# Substitutions in a nanobody against a ribbon-helix-helix protein

The target is a ribbon-helix-helix domain-containing protein from Ignavibacteriota, possibly one domain of it.

Target sequence: MIKKIITTVLDPEVKDKLYKYSQENYIPAGKIVANSINEFNNSIKTNRDYKLKFNDFDRIKTETFNCSITEDLFKIVVELSTNLGISKRLLLREIITDFVTQKL

Starting nanobody, numbered sequentially along the chain: QVQLQESGGGLVQPGGSLRLSCAASGDLSKYKVVGWYRQAPGHQRELVAVKLGESLTGYTESVKGRFTISRDNARKMVYLQMNSLKPEDTAVYYCNAANKLDDSGRPGPDSYWGQGTQVTVSS

Co-folded model of the target and the binder:
């Protein structure tokens, strides 16, 4: 299985919550991110009015976040980024933030 | 390239509604991203709403739940439905069509703007 490192930025509170959940449940951060990508991808296929928060357009406070995902998931992120007209970095930020705040 | 023309602005009382329209002169489907931005006097132009591709929308926090963006590529139209309007929504509203957003969520350099339509919310 080939892995790709992805990089984005997250609010410190989101990053902290993601890692806390990871440690408490013995789930690697990369698996949590993989779940968020898969859920997002499934949601936009079945729900044409999926809404992102865009809380971060006017914010300057963020921290770098890296994790590993499979090459297949990376290709999904690339396709989504291209089809939506949004950078992979911003797309991952929105997906992960939404998942962490709404599902964890 | 595309030319954009906004319409539907006007004077409305607090709590009222307006629907902004943006007519494109060309093939709107070439642009992955459409959005509405606004500028009040003495302020920078700020994001109001964006639609990414066919299915994904984003809104600034102050309008969430009150405003709805839509696009109709067949009719070459972008819309902004504005409900529960407040005095702080008073601004010139601009339509934008872009190929891509940058990492900060702003339209990239190959984007196109309309001339704007005034929305005034006052009793």
């Amino acid at each position: 299985m080939i892995k790709k490192i992805i990089t984005t930025v997250l609010d410190p509170e989101v990053k902290d919550k993601l890692y806390k959940y990871s440690q408490e449940n013995y789930i690697p951060a990369g698996k949590i991110v993989a779940n968020s990508i898969n859920e997002f991808n499934n949601s936009i296929k079945t729900n044409r009015d999926y809404k992102l928060k865009f809380n971060d357009f006017d914010r300057i406070k963020t921290e770098t976040f890296n994790c590993s995902i499979t090459e297949d998931l990376f290709k999904i992120v690339v396709e989504l980024s291209t089809n939506l007209g949004i950078s992979k970095r911003l797309l991952l930020r929105e997906i992960i933030t939404d998942f962490v705040t709404q599902k964890l | 390239q595309v030319q954009l023309q906004e319409s539907g602005g006007g004077l409305v009382q607090p709590g009222g509604s307006l629907r902004l329209s943006c007519a494109a002169s060309g093939d709107l489907s070439k642009y992955k991203v459409v959005g509405w931005y606004r500028q009040a006097p003495g302020h920078q132009r700020e994001l109001v709403a964006v639609k990414l591709g066919e299915s994904l929308t984003g809104y600034t926090e102050s309008v969430k739940g009150r405003f709805t963006i839509s696009r109709d590529n067949a009719r070459k139209m972008v819309y902004l439905q504005m409900n529960s309007l407040k005095p702080e929504d008073t601004a010139v509203y601009y339509c934008n069509a872009a190929n891509k957003l940058d990492d900060s969520g702003r339209p990239g350099p190959d984007s196109y703007w309309g001339q704007g339509t005034q929305v005034t919310v006052s009793s």

Every structure and binding outcome described here was computed rather than measured.

## Design 1: L56F + D102P

L56F + D102P seemed, in the prediction, to hurt binding badly relative to the starting nanobody, which remained the incumbent. Binder Leu56, in CDR2, had nestled among target Phe40, Tyr50, Leu52 and Leu84, while Asp102, in CDR3, only grazed target Leu90. The variant could not be placed reliably on the target. A bulky ring might have crowded the hydrophobic pocket, or proline might have distorted CDR3.

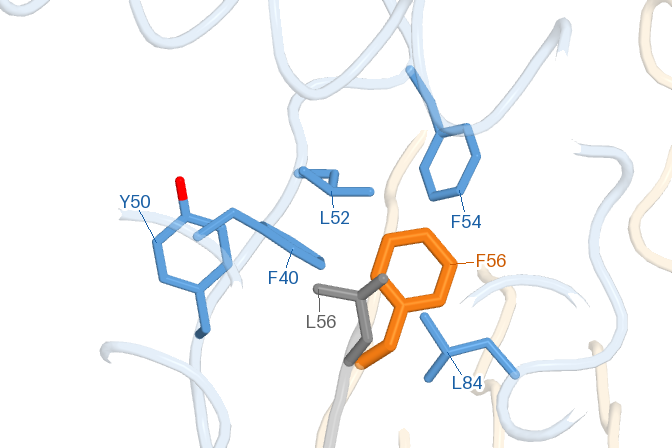
L56F, laid onto the earlier pose beside target Phe40, Tyr50, Leu52 and Leu84, with the old side chain gray, the new one orange and target residues blue. Each close-up shows one of several predicted models, with close polar atoms joined by dashes; a bond that most other predictions lack is treated as absent in the text.

## Design 2: L52Y + G53A

With L52Y + G53A in place, the target was predicted to be engaged less well than by the incumbent. In CDR2, binder Leu52 had rested against target Leu84 and Ile86; tyrosine kept Ile86 but exchanged Leu84 for the target's own Leu52. Binder Gly53 had brushed target Asn83 and Leu84, and alanine brushed only Asn83. Both larger residues may have fitted poorly near Leu84.

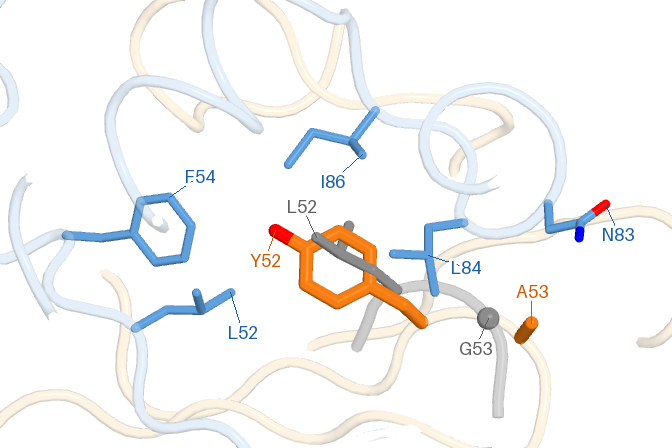
L52Y + G53A near target Leu52, Asn83, Leu84 and Ile86.

## Design 3: D103L

D103L lowered the predicted affinity and was dropped. Binder Asp103, in CDR3, had hydrogen-bonded to target Ser87 and formed a salt bridge with target Arg89. Leucine can do neither, and the variant had no dependable pose. This lone substitution suggested that the site favored a polar partner.

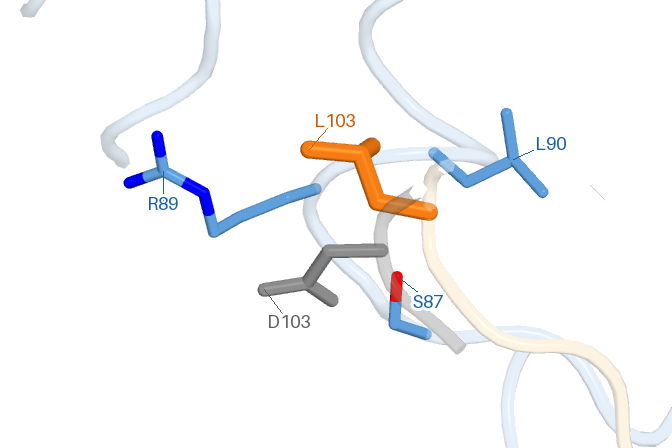
D103L beside target Ser87, Arg89 and Leu90.

## Design 4: L56Q + L101S

With L56Q + L101S applied, modelled binding was greatly reduced, and the incumbent stayed. Binder Leu56 had occupied the hydrophobic pocket, and Leu101, in CDR3, had made a backbone hydrogen bond with target Gly85. No trustworthy pose emerged. Burying a polar glutamine among oily side chains was probably costly, though the serine may also have contributed.

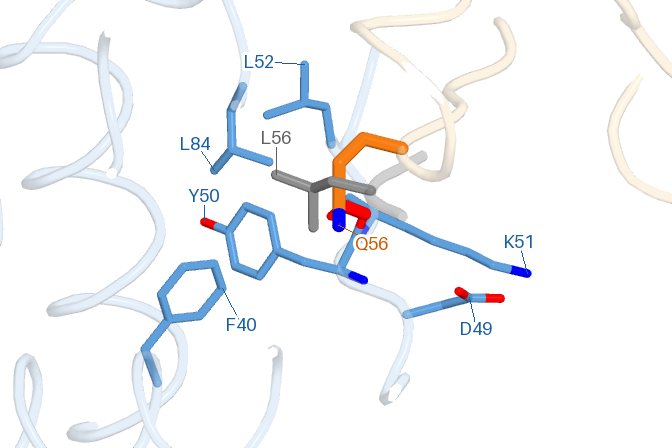
L56Q among target Phe40, Tyr50, Leu52 and Leu84.

## Design 5: T57A

In the modelled complex, the T57A variant bound about as favorably as the incumbent and was not adopted. Binder Thr57, in CDR2, had hydrogen-bonded to target Tyr50 and Leu52, backbone to backbone, and alanine kept both bonds. The threonine side chain apparently added little.

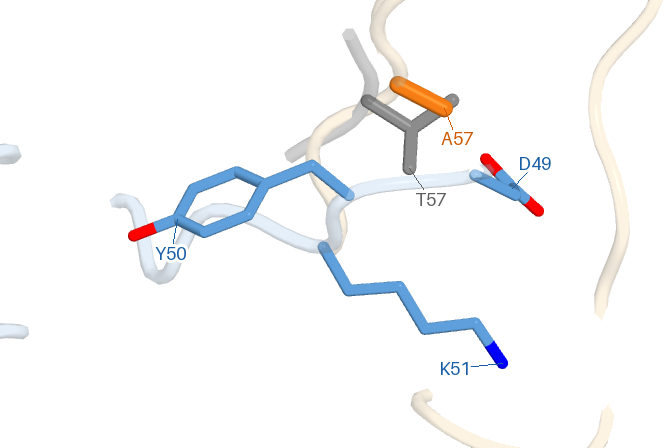
T57A beside target Asp49, Tyr50 and Lys51.

## Design 6: Y59D

Where Y59D was made, predicted affinity climbed, and this design became the incumbent. Binder Tyr59, in CDR2, had only skimmed target Lys51, Leu52 and Phe54. Aspartate formed a salt bridge with Lys51, and its backbone hydrogen-bonded to Leu52 and Phe54. The smaller, negatively charged residue seemingly complemented the lysine and let CDR2 pair more closely with the target strand.

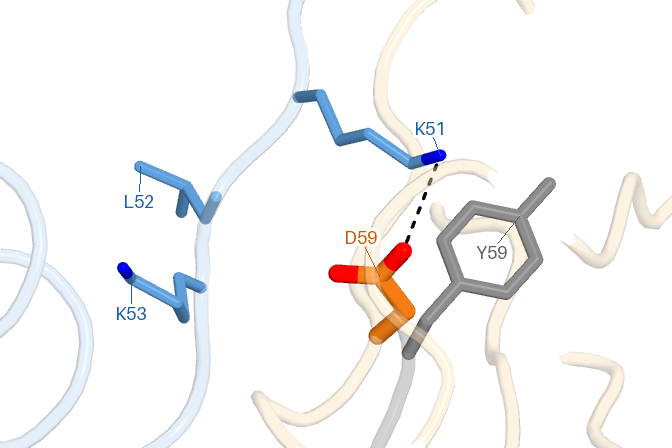
Y59D beside target Lys51, Leu52 and Lys53.

## Design 7: S55I + G105Y

S55I + G105Y seemed not to matter for predicted binding, so the incumbent stood. In CDR2, Ile55 kept serine's contacts with target Arg48 and Tyr50 and added Ile44. In CDR3, where glycine had made only glancing contact, Tyr105 lay against target Phe54, Phe57 and Leu90 and hydrogen-bonded to Glu94. However, binder Val33 left target Gly85, and binder Asp59 lost its packing against target Lys51 and its bond to target Leu52. Gains and losses may have cancelled.

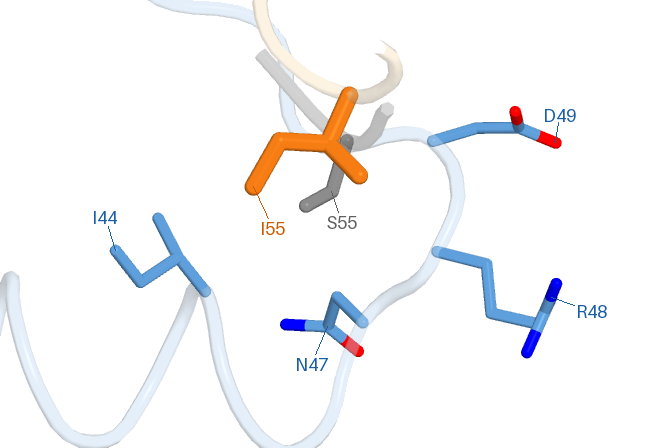
S55I near target Ile44, Asn47, Arg48 and Asp49.

## Design 8: L52I + K100Q

With L52I + K100Q in place, the target was engaged less well in the model, and the pair was discarded. Binder Ile52 touched target Leu84 just as leucine had. In CDR3, Lys100 had lain against target Gly85 and Ser87, whereas glutamine scarcely reached Gly85. Binder Lys32 and Val33, in CDR1, also lost Gly85. A looser hold on this target loop was a plausible cause, though either substitution could have been responsible.

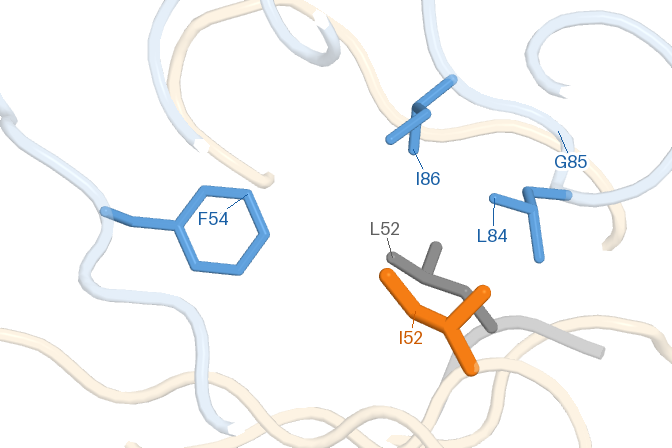
L52I beside target Phe54, Leu84, Gly85 and Ile86.

## Design 9: L56F + D59Y

L56F + D59Y sharply lowered the computed affinity, leaving the incumbent unchanged. Binder Phe56 kept target Tyr50 and Leu84 and reached Ile44, but lost Phe40 and Leu52. Restoring tyrosine at binder position 59 removed the salt bridge and both backbone bonds, and binder Ser55 and Thr57 lost their bonds to target Tyr50. Undoing Y59D presumably explained part of the drop, and the ring may have disturbed the strand pairing further.

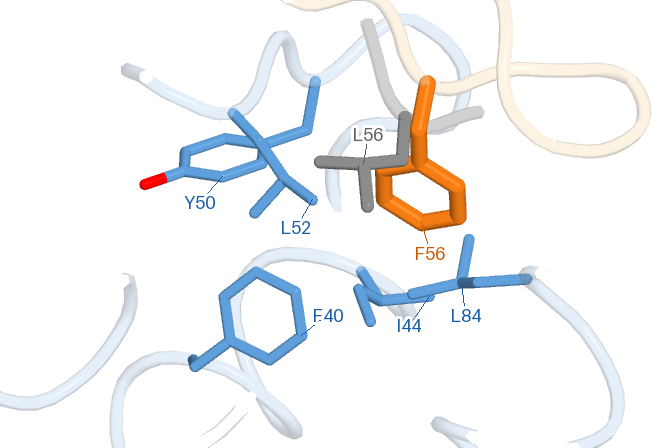
L56F among target Phe40, Ile44, Tyr50, Leu52 and Leu84.

## Design 10: D59I + D103F

With D59I + D103F applied, binding was expected to be reduced, and neither was kept. Binder Ile59 preserved the backbone bonds but could not form a salt bridge with target Lys51. Binder Phe103 leaned on target Val9, Arg89 and Leu90, giving up the hydrogen bond to Ser87. The added hydrophobic contact apparently did not repay the lost polar interactions.

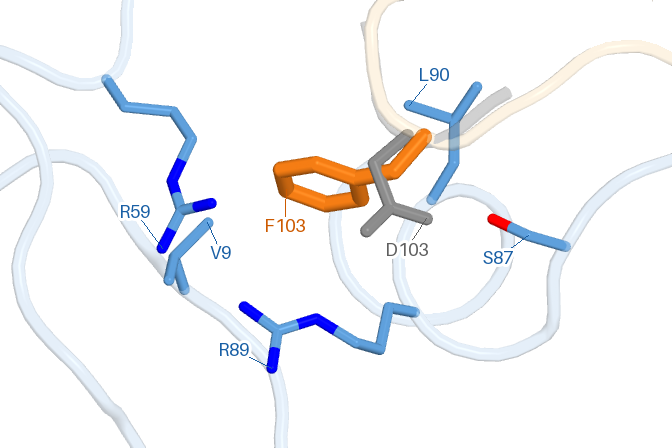
D103F near target Val9, Ser87, Arg89 and Leu90.

## Design 11: T57S + L101I

In the modelled complex, the T57S + L101I variant bound more favorably and became the incumbent. Binder Ser57 retained threonine's backbone bonds. Binder Ile101 kept the backbone bond to target Gly85 and added packing against Phe57 and Ile86. The gain came even though binder Asp59 lost its salt bridge. Isoleucine's branched shape may have suited this hydrophobic patch, but neither substitution was tested alone.

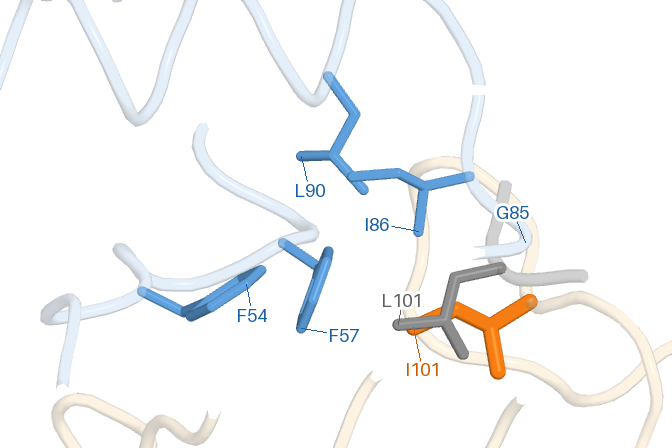
L101I beside target Phe54, Phe57, Gly85, Ile86 and Leu90.

## Design 12: L52Y + S57K

Where L52Y + S57K was made, predicted affinity fell steeply, and the incumbent held. Binder Tyr52 kept target Leu84 and Ile86 but traded Phe54 for target Leu52, while binder Ile101 lost Ile86. Binder Lys57 kept the backbone bonds and settled against target Asp49 and Lys51. Crowding by tyrosine or repulsion between the lysines was possible, but these modest contact changes did not explain so large a loss.

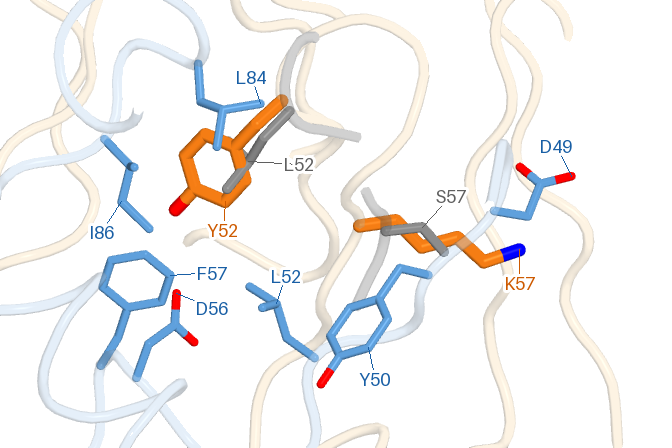
L52Y + S57K near target Asp49, Tyr50, Leu52, Leu84 and Ile86.

## Design 13: L56T + D103G

L56T + D103G seemed to hurt predicted binding severely and was set aside. Binder Leu56 had touched target Phe40, Tyr50, Leu52, Phe54 and Leu84; the shorter, more polar threonine reached only Leu52. Binder Gly103 lost the hydrogen bond to target Ser87 and merely grazed Phe57 and Leu90. Two anchors appeared to weaken together, and the return of binder Asp59's salt bridge did not compensate.

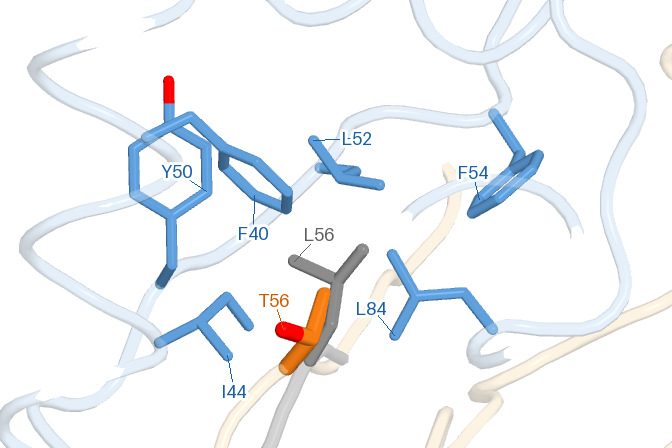
L56T among target Phe40, Tyr50, Leu52, Phe54 and Leu84.

## Design 14: E54G + S55D

With E54G + S55D in place, the target was predicted to be engaged better, making this the incumbent. In CDR2, Glu54 had brushed target Arg48, whereas glycine brushed Asn83. Asp55 made no lasting contact, giving up serine's interactions with target Arg48 and Tyr50.

Elsewhere, binder Gly53 gained a backbone bond to target Leu84, binder Lys32 met that same leucine, and framework Leu47 reached target Phe54. Losses included a salt bridge from binder Lys51 to target Asp49. Glycine and aspartate both suit tight turns, so the pair may have helped by reshaping the loop.

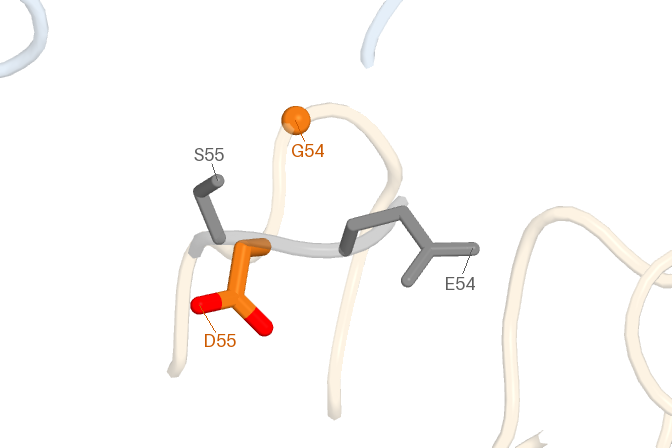
E54G + S55D, with the old binder laid onto the new pose and no target residue close enough to be drawn.

## Design 15: D103N

D103N left the predicted affinity about unchanged and was not carried forward. Binder Asn103 kept the hydrogen bond to target Ser87 and the packing against Arg89, losing the salt bridge. Set beside the leucine in design 3, this suggested that a small hydrogen-bonding side chain mattered more than its charge.

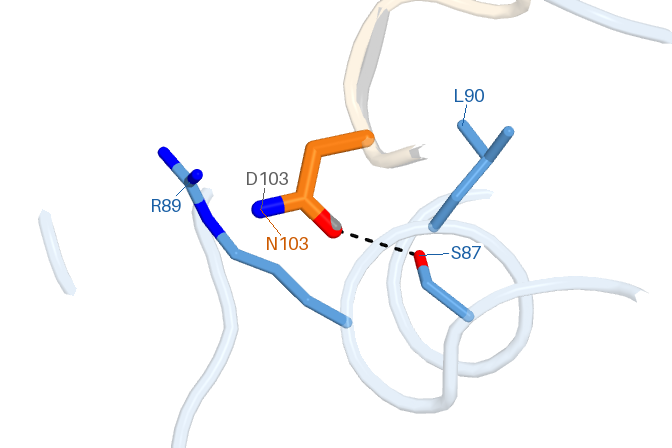
D103N beside target Ser87, Arg89 and Leu90.

## Design 16: V50Y + L56F

With V50Y + L56F applied, modelled binding was reduced, and the incumbent remained. In CDR2, Tyr50 kept valine's contact with target Phe54, and both touched target Leu52 and hydrogen-bonded to its backbone. Binder Phe56 exchanged target Ile44 for Leu52. The pose shifted, and binder Ser57 and Asp59 lost their backbone bonds to target Leu52. The added bulk probably pushed the strands out of alignment.

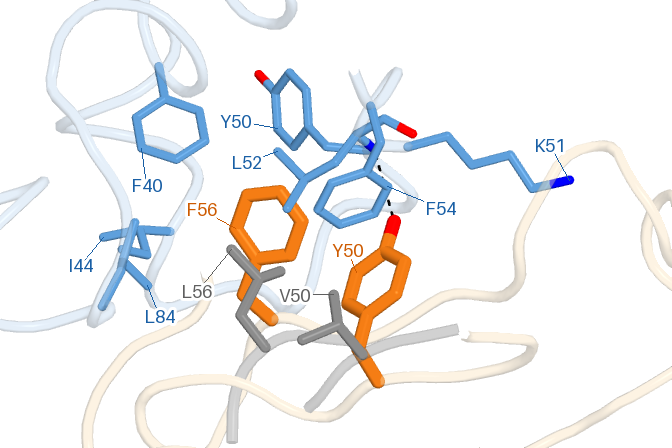
V50Y + L56F near target Phe40, Ile44, Tyr50, Leu52, Phe54 and Leu84.

## The best design

Design 14, carrying E54G + S55D + T57S + Y59D + L101I, was the best overall. It was predicted to bind far better than the starting nanobody, with a confidently modelled interface.

Final sequence: QVQLQESGGGLVQPGGSLRLSCAASGDLSKYKVVGWYRQAPGHQRELVAVKLGGDLSGDTESVKGRFTISRDNARKMVYLQMNSLKPEDTAVYYCNAANKIDDSGRPGPDSYWGQGTQVTVSS

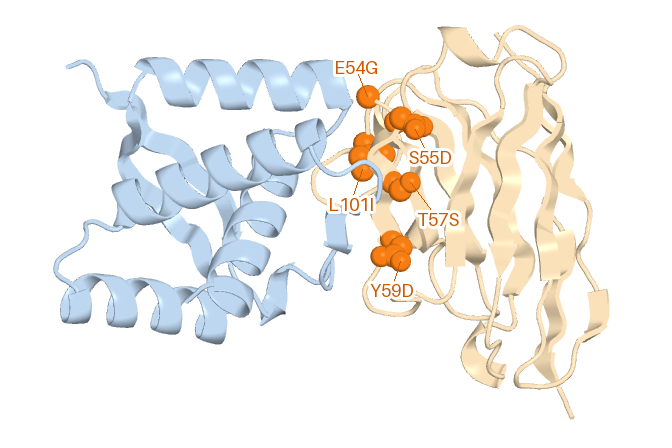
The final complex, with the target pale blue, the binder pale orange and side chains that differ from the start as orange spheres.

## What the target wants from a binder

The predictions favored leucine at binder position 56, in the pocket formed by target Phe40, Ile44, Tyr50 and Leu84. Every replacement fared worse, although each came with a second substitution. Along the target strand at Leu52 to Phe54, they favored backbone pairing through binder positions 57, 59 and 61, with a small residue at 57 and aspartate at 59, facing target Lys51.

Around target Leu84 to Ser87, the favored binder had Leu52, a Gly53-Gly54-Asp55 turn, and Lys32, Val33 and Lys100 resting on the target surface. Isoleucine at binder position 101 packed against target Phe54, Ile86 and Leu90, while position 103 needed a small polar residue, aspartate or asparagine, to bond with target Ser87.

The predictions argued against hydrophobic residues at binder position 103 and, less directly, against aromatic bulk at 50, 52 and 56 or polar residues at 56. Extra contacts brought no predicted benefit when they came at the expense of the backbone pairing.